# Tuning a minibinder against a bacterial nucleotidyltransferase domain

The target, a nucleotidyltransferase domain protein from bacterium ADurb.BinA186: MGVLDGSNVILGRRYIEQACSKIFSRYPEVECAYLFGSYAQKAATGKSDVDILIVGVPQGIKFFALGADLEDALHKTVDLHTYRELVKNEVFAKEILLEGVKIYEKREKRPILCETNY

The starting 92-residue minibinder: SRKKDLRRIRRLAKKFVKAKDEFEEVYKRAIKGDEERLESLVDKMKKLKKEIMEVIKKYPDLKEIAKQLNKQLKPAIKAYYKFIKKFKKRNQ

The two are predicted to dock like this:
């Protein structure tokens, strides 16, 4: 059982996955999400942000509302990033490839990778 | 600071989306007596739009948010007035 008061708590990975999945299910544009940074490397402190990359981005105001929902669910600051940022930043892309942990995938039965290439 | 302003936009955005979703749920099942609740939700969305606009005017790259808010608010206002008209007819 993880500690949930939110002040200097270090979140457990399973808690992050469960809480985030509940939120992401309310945003059908989100195809999948990855945890990265200190939480993915099991190096987080009580002050660490939760770094999340999403593939499939809610439009406009919903993107910001999603960020707020994640912060409310986790009781932590969430740094929310998009796949478009990944494409533009090779250093960031390498970070995700080396340390990213998939924490959510929309229930679509199979990977959607072929669609992103077309 | 920009980081502080973006966090404020996130909080306001969540409240706006929640108010819009609640409006749609109430409107779908609206009966006589729901007029004040629907009006309150429209007023809340208008107020939240104003607050968001105050923050985003500092950031030209966020102007698309204003378009999104207008697209969502205008139909809610129209639906509210359509509902009021319907129940005024029933009361005559």
């Amino acid at each position: 059982m993880g500690v949930l008061d939110g002040s200097n708590v270090i979140l457990g990975r399973r808690y992050i996955e469960q809480a985030c999945s509940k939120i992401f299910s309310r945003y059908p544009e989100v195809e999948c999400a990855y945890l990265f940074g200190s939480y993915a490397q099991k190096a987080a402190t009580g002050k660490s942000d939760v770094d999340i990359l999403i593939v499939g981005v809610p439009q406009g105001i919903k993107f910001f509302a999603l960020g707020a929902d994640l912060e409310d669910a986790l009781h932590k600051t969430v740094d929310l990033h998009t796949y478009r940022e990944l494409v533009k930043n090779e250093v960031f892309a390498k970070e995700i490839l080396l340390e990213g942990v998939k924490i959510y995938e929309k229930r679509e039965k199979r990977p959607i990778l072929c669609e992103t290439n077309y | 600071s920009r980081k502080k302003d973006l966090r404020r936009i996130r909080r306001l955005a969540k409240k706006f989306v929640k108010a819009k979703d609640e409006f749609e749920e109430v409107y779908k099942r609206a009966i006589k007596g729901d007029e004040e609740r629907l009006e309150s939700l429209v007023d809340k969305m208008k107020k939240l739009k104003k607050e968001i606009m105050e923050v985003i005017k500092k950031y030209p790259d966020l102007k698309e948010i204003a378009k999104q808010l207008n697209k969502q608010l205008k139909p809610a206002i129209k639906a509210y007035y359509k509902f009021i008209k319907k129940f005024k007819k029933r009361n005559q």

The target site is largely helical, with hydrophobic Ile61, Phe64 and Ala65 beside acidic Asp69, Glu71 and Asp72. The binder meets it with helices 1 and 3. Every structure and outcome here is a computed prediction, and binding has not been measured.

## 1. Q72M

What does methionine do at binder position 72, in helix 3?

Predicted binding is about the same. Gln72 only grazes target Ile61, whereas methionine packs against it, as does binder Ile52. The added hydrophobic contact brings no clear benefit, and the starting sequence remains the working design.

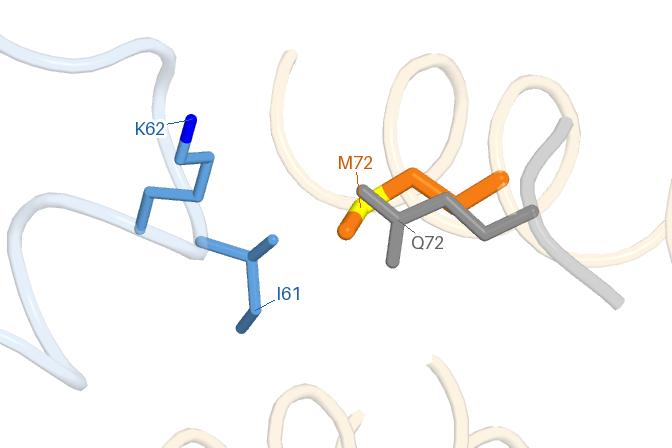
Q72M near target Ile61 and Lys62, with the old side chain gray, the new one orange and target residues blue. In every panel, a dashed line is a polar contact in that particular model; the text counts only contacts that most of the models share.

## 2. K14N

How does the design respond to asparagine in place of Lys14, in helix 1?

Predicted binding is far weaker, with no reliable pose. Lys14 lies against target Ala68 and forms salt bridges with Asp69 and Asp72. Short, neutral asparagine probably lacks both the reach and the charge for this job.

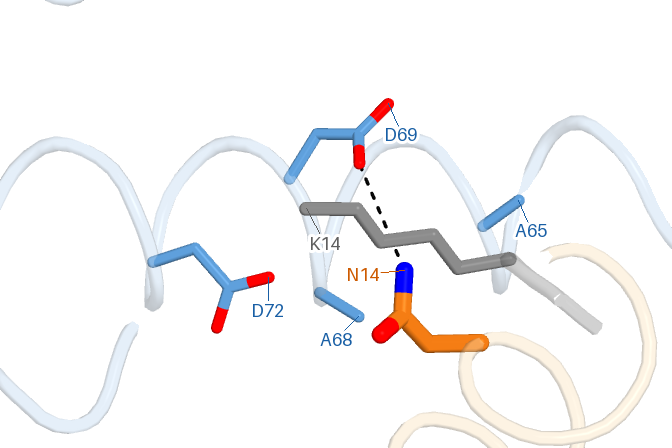
K14N with target Ala65, Ala68, Asp69 and Asp72.

## 3. F16Y + Q68E

What follows from tyrosine in helix 1 together with glutamate in helix 3?

Predicted binding is stronger, and this candidate becomes the working design. Phe16 makes no lasting contact, but Tyr16 packs against target Ile61. Gln68 brushes target residues 59 to 61, while Glu68 has no steady partner. Binder Val17 also reaches Ile61, Leu69 meets Gly60, and Gln72 hydrogen-bonds to the Ile61 backbone. A closer fit around Ile61 may explain the gain, though neither substitution can be credited alone.

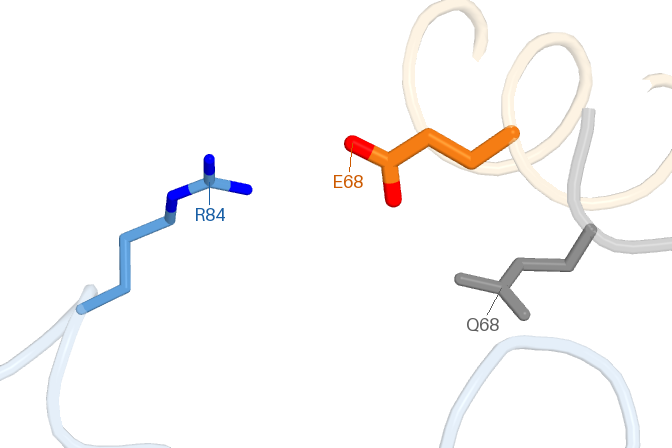
Q68E with target Arg84, the old binder superimposed on the new pose.

## 4. L6F

How does an aromatic ring compare with leucine at position 6 of helix 1?

Predicted binding holds level. Both side chains rest on target Phe64, suggesting that either hydrophobic shape serves. Binder Arg7 gains a hydrogen bond to target Thr77, but the working design keeps Leu6.

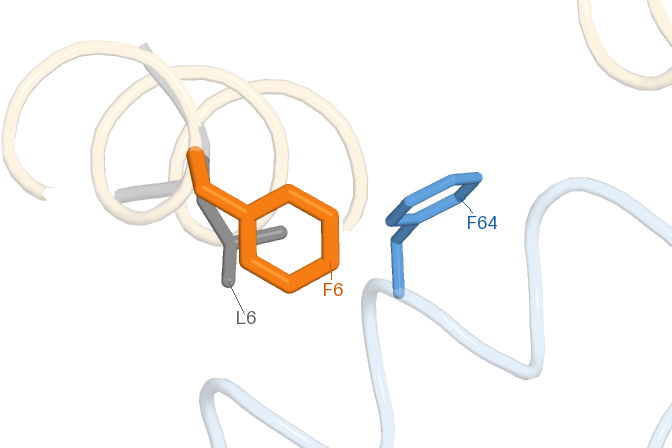
L6F beside target Phe64.

## 5. R10N + A13D

What happens with asparagine and aspartate on neighboring turns of helix 1?

The prediction is for much weaker binding, and no convincing complex emerges. Arg10 lies across target Phe64, Gly67 and Ala68, pairs with Glu71 and hydrogen-bonds to the Val78 backbone. Ala13 nestles among Ile61, Phe64 and Ala65. Asparagine is probably too short to replace arginine, and aspartate would put charge against a hydrophobic surface. Either or both could be responsible.

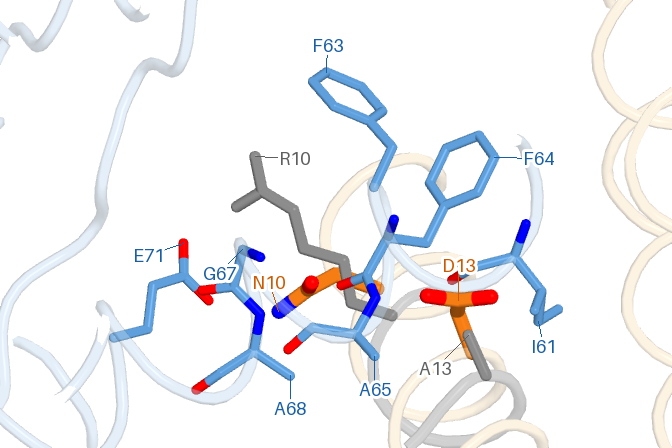
R10N + A13D overlaid on the earlier pose, with target residues including Ile61, Phe64, Ala65 and Glu71.

## 6. R7E

What is the effect of reversing the charge at position 7 of helix 1?

Predicted binding is essentially unchanged. Arg7 makes only glancing contact with target Glu71, and glutamate brings a like charge close to it. Solvent at this edge may soften the repulsion. Arg7 stays.

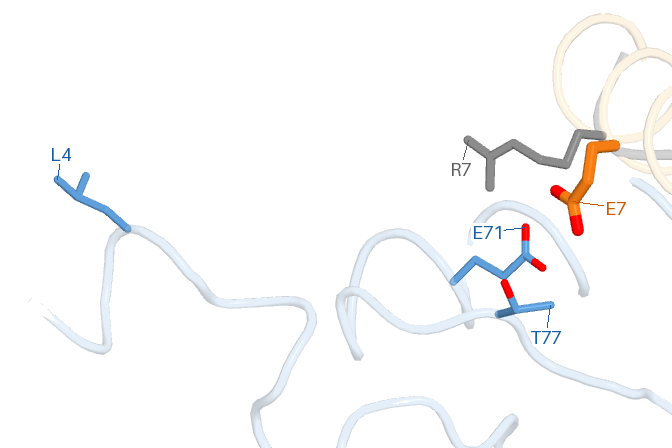
R7E with target Leu4, Glu71 and Thr77.

## 7. K14E

How does glutamate fare at binder position 14?

Predicted binding becomes far weaker, without a dependable pose. An acid replaces the lysine that pairs with target Asp69 and Asp72. Since neutral asparagine also does badly, losing those salt bridges may be enough, even without added repulsion.

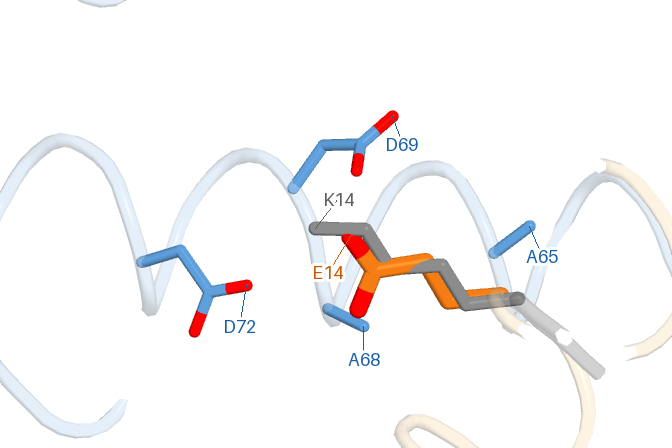
K14E with target Ala65, Ala68, Asp69 and Asp72.

## 8. R11Q

What comes of exchanging Arg11 in helix 1 for glutamine?

The candidate has stronger predicted binding and takes over as the working design. Arg11 has no consistent partner, whereas glutamine hydrogen-bonds to target Asp72. Binder Lys14 adds packing against Ala65, and Val17 against Lys62. The shorter amide seems better placed for Asp72 and may help the helix settle.

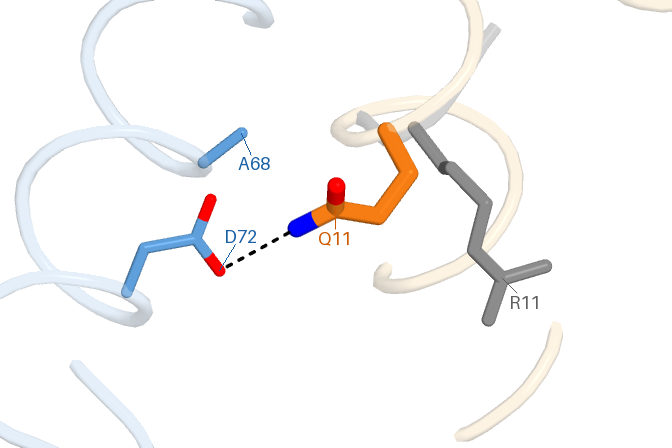
R11Q with target Ala68 and Asp72.

## 9. L69T + Q72N

How do two shorter, polar side chains in helix 3 affect the complex?

Predicted binding is much weaker. Leu69 covers target Gly60, Ile61 and Phe64, but threonine merely skims Gln59, and Asn72 lacks the backbone hydrogen bond of Gln72. The binder shifts, bringing its Lys49 and Ile52 onto Ile61 and its Ile56 onto Phe64, while Lys14 and Val17 lose some packing. Reduced hydrophobic cover is a plausible cause, but the substitutions are not separated.

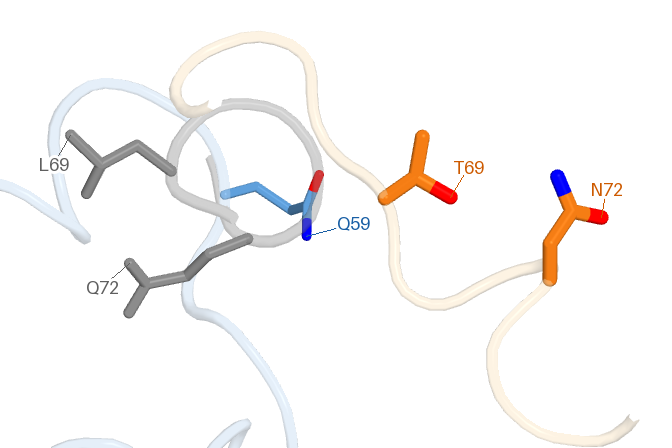
L69T + Q72N with target Gln59, the old binder superimposed on the new pose.

## 10. I65Y

What does tyrosine do in place of Ile65, in helix 3?

It makes predicted binding weaker. Isoleucine packs against target Phe64, while tyrosine meets Phe63 instead. Binder Lys14 and Val17 both lose some packing, so the bulky ring may disturb how helix 1 sits.

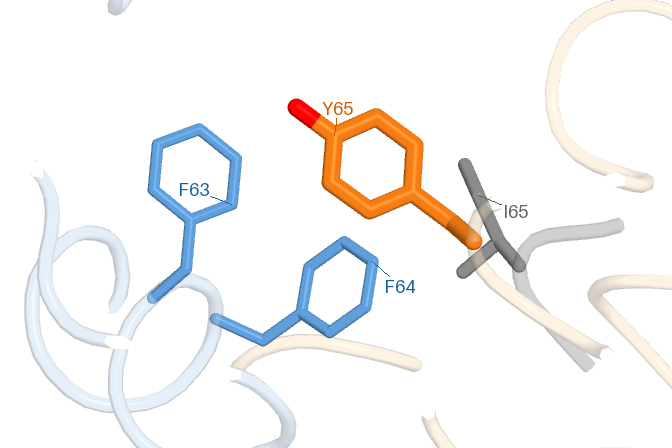
I65Y with target Phe63 and Phe64.

## 11. Q72H

How does histidine compare with glutamine at binder position 72?

Weaker binding is predicted. The hydrogen bond to the target's Ile61 backbone disappears, and histidine finds no steady contact. Binder Tyr16 leaves Ile61, and Leu69 leaves Gly60 and Phe64, despite new contacts from Arg7 and Glu68. The ring may fit less readily here than flexible glutamine or methionine.

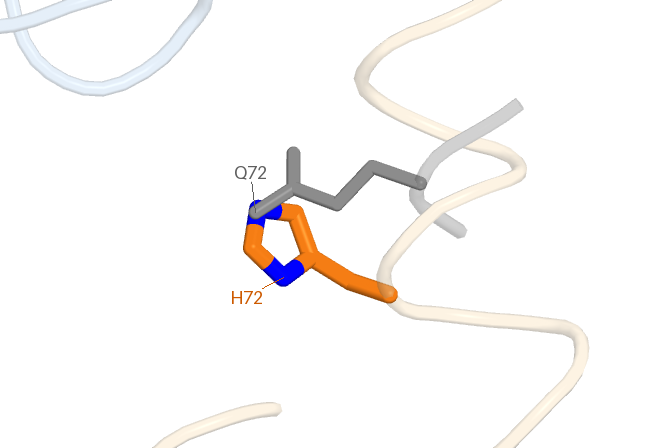
Q72H, with the old binder superimposed on the new pose and no target residue close enough to draw.

## 12. N70Y + F83T

What results from adding one aromatic ring to helix 3 and removing another?

Predicted binding is weaker. Neither position touches the target consistently, before or after, so direct contacts do not explain this. Binder Val17 and Leu69 lose packing while Ile65 and Glu68 gain contacts, which may reflect a change within the binder.

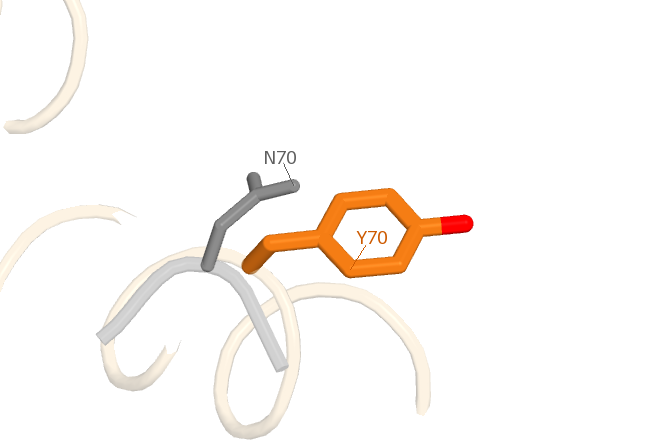
N70Y, with the old binder superimposed on the new pose and no target residue close enough to draw.

## 13. I65L

What changes when binder Ile65 becomes its isomer, leucine?

Predicted binding hardly moves. Leucine keeps target Phe64 and adds Gly60 and Ile61, but binder Leu69 gives up Gly60 and Phe64. Glu68 replaces Gln72 in hydrogen bonding to the Ile61 backbone. These exchanges appear to cancel, and Ile65 is retained.

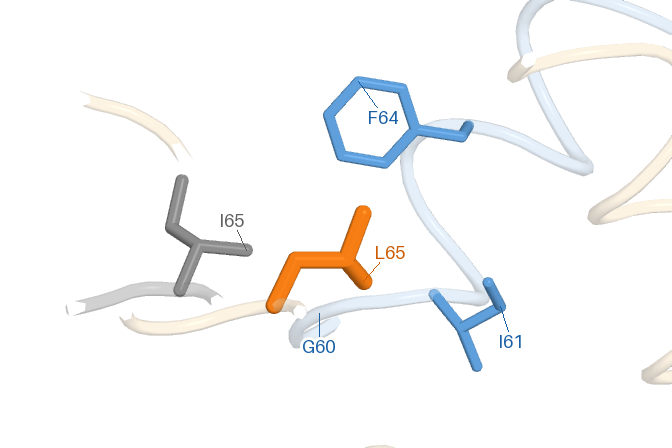
I65L with target Gly60, Ile61 and Phe64, the old binder superimposed on the new pose.

## 14. A13K

How does the interface respond to lysine at position 13 of helix 1?

Far weaker binding is predicted, with no trustworthy pose. Alanine's methyl group fits among target Ile61, Phe64 and Ala65. A long, charged side chain probably cannot fit there. The earlier aspartate candidate is consistent with a need for something small and nonpolar.

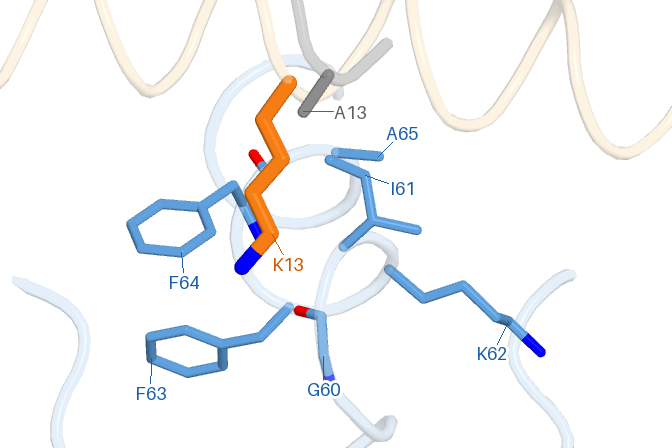
A13K overlaid on the earlier pose, with target residues Gly60 to Ala65.

## 15. I65Y + Q72H

What do these two helix 3 substitutions do together?

Predicted binding is weaker, as with each alone. Tyr65 keeps the isoleucine's contact with target Phe64 and adds Gly60 and Phe63, and binder Leu62 also reaches Phe64. However, His72 only brushes Ile61, without glutamine's hydrogen bond, and binder Val17 loses Ile61, Lys62 and Ala65. Tyrosine's bulk again seems to come at the expense of helix 1.

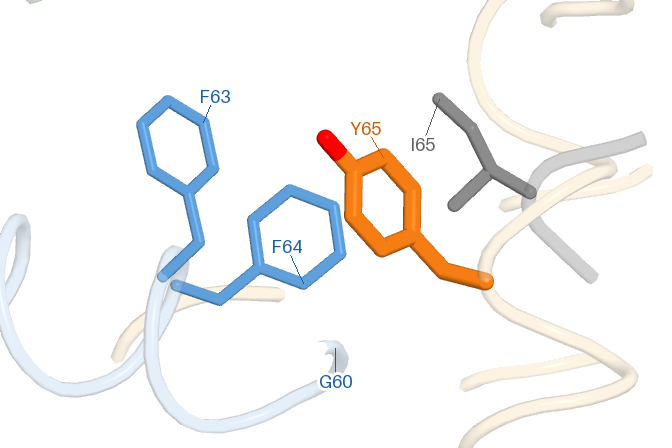
I65Y with target Gly60, Phe63 and Phe64.

## 16. K3Y

What is the effect of tyrosine near the start of helix 1?

The candidate comes out with weaker predicted binding. Lys3 forms a salt bridge with target loop residue Asp49. Tyrosine instead packs against and hydrogen-bonds to Thr77, and binder Val17 loses Lys62. The charge pair appears to be worth more than its replacement.

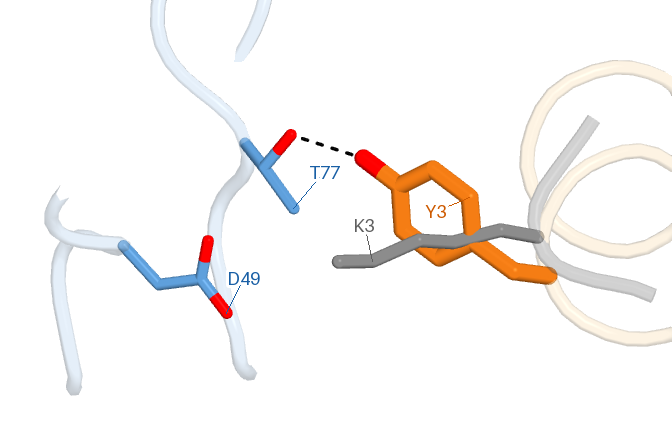
K3Y with target Asp49 and Thr77.

## 17. R7Y

How does tyrosine compare with arginine at binder position 7?

Predicted binding stays much the same. Both only graze target Glu71, although with tyrosine binder Lys14 loses Ala65 and Val17 loses Lys62. As with glutamate, this peripheral position seems tolerant, and Arg7 remains.

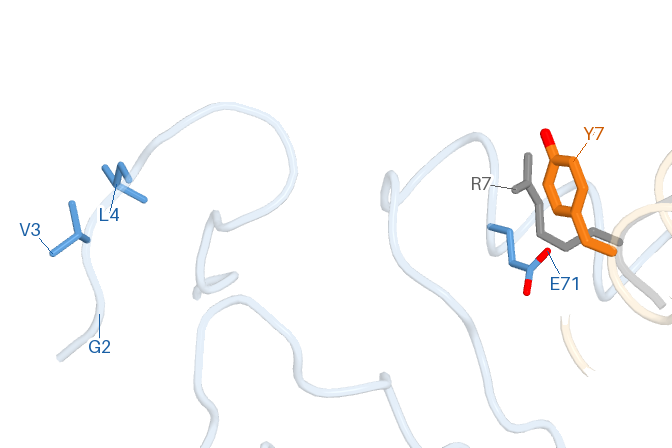
R7Y with target Gly2, Val3, Leu4 and Glu71.

## The resulting design

The best design is candidate 8, carrying R11Q + F16Y + Q68E. Its interface is modelled with confidence, and its predicted binding is far stronger than that of the starting design.

Its sequence: SRKKDLRRIRQLAKKYVKAKDEFEEVYKRAIKGDEERLESLVDKMKKLKKEIMEVIKKYPDLKEIAKELNKQLKPAIKAYYKFIKKFKKRNQ

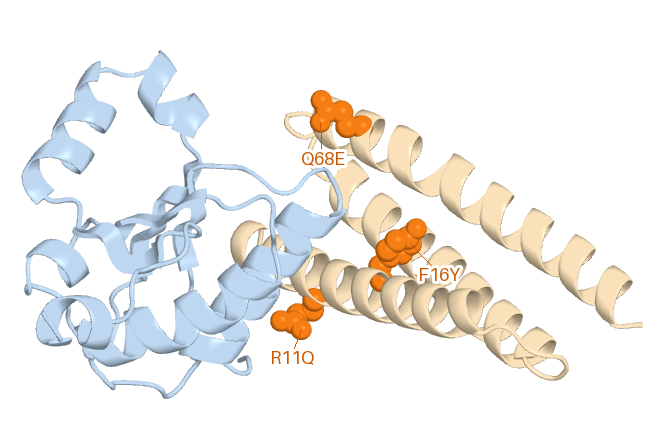
The final complex, with the target pale blue, the binder pale orange and side chains that differ from the start as orange spheres.

## What this target wants from a binder

The predictions favor close hydrophobic cover of target Ile61, Phe64 and Ala65. Small Ala13 sits at the center, surrounded by binder Leu6, Ile9, Tyr16, Val17, Ile65, Leu69 and Leu73. Position 6 accepts leucine or phenylalanine, and position 65 isoleucine or leucine.

Around this patch, they favor long, positive side chains that reach the target's acids: Lys14 for Asp69 and Asp72, Lys3 for Asp49 and, though never varied alone, Arg10 for Glu71. Glutamine suits position 11, beside Asp72, and position 72, beside the Ile61 backbone. Position 7 tolerates varied chemistry.

They disfavor bulk or charge at binder position 13, loss of the lysine at 3 or 14, tyrosine at 65, histidine at 72, and shorter polar residues at 69 and 72 together. New contacts offer little if they displace the packing already in place.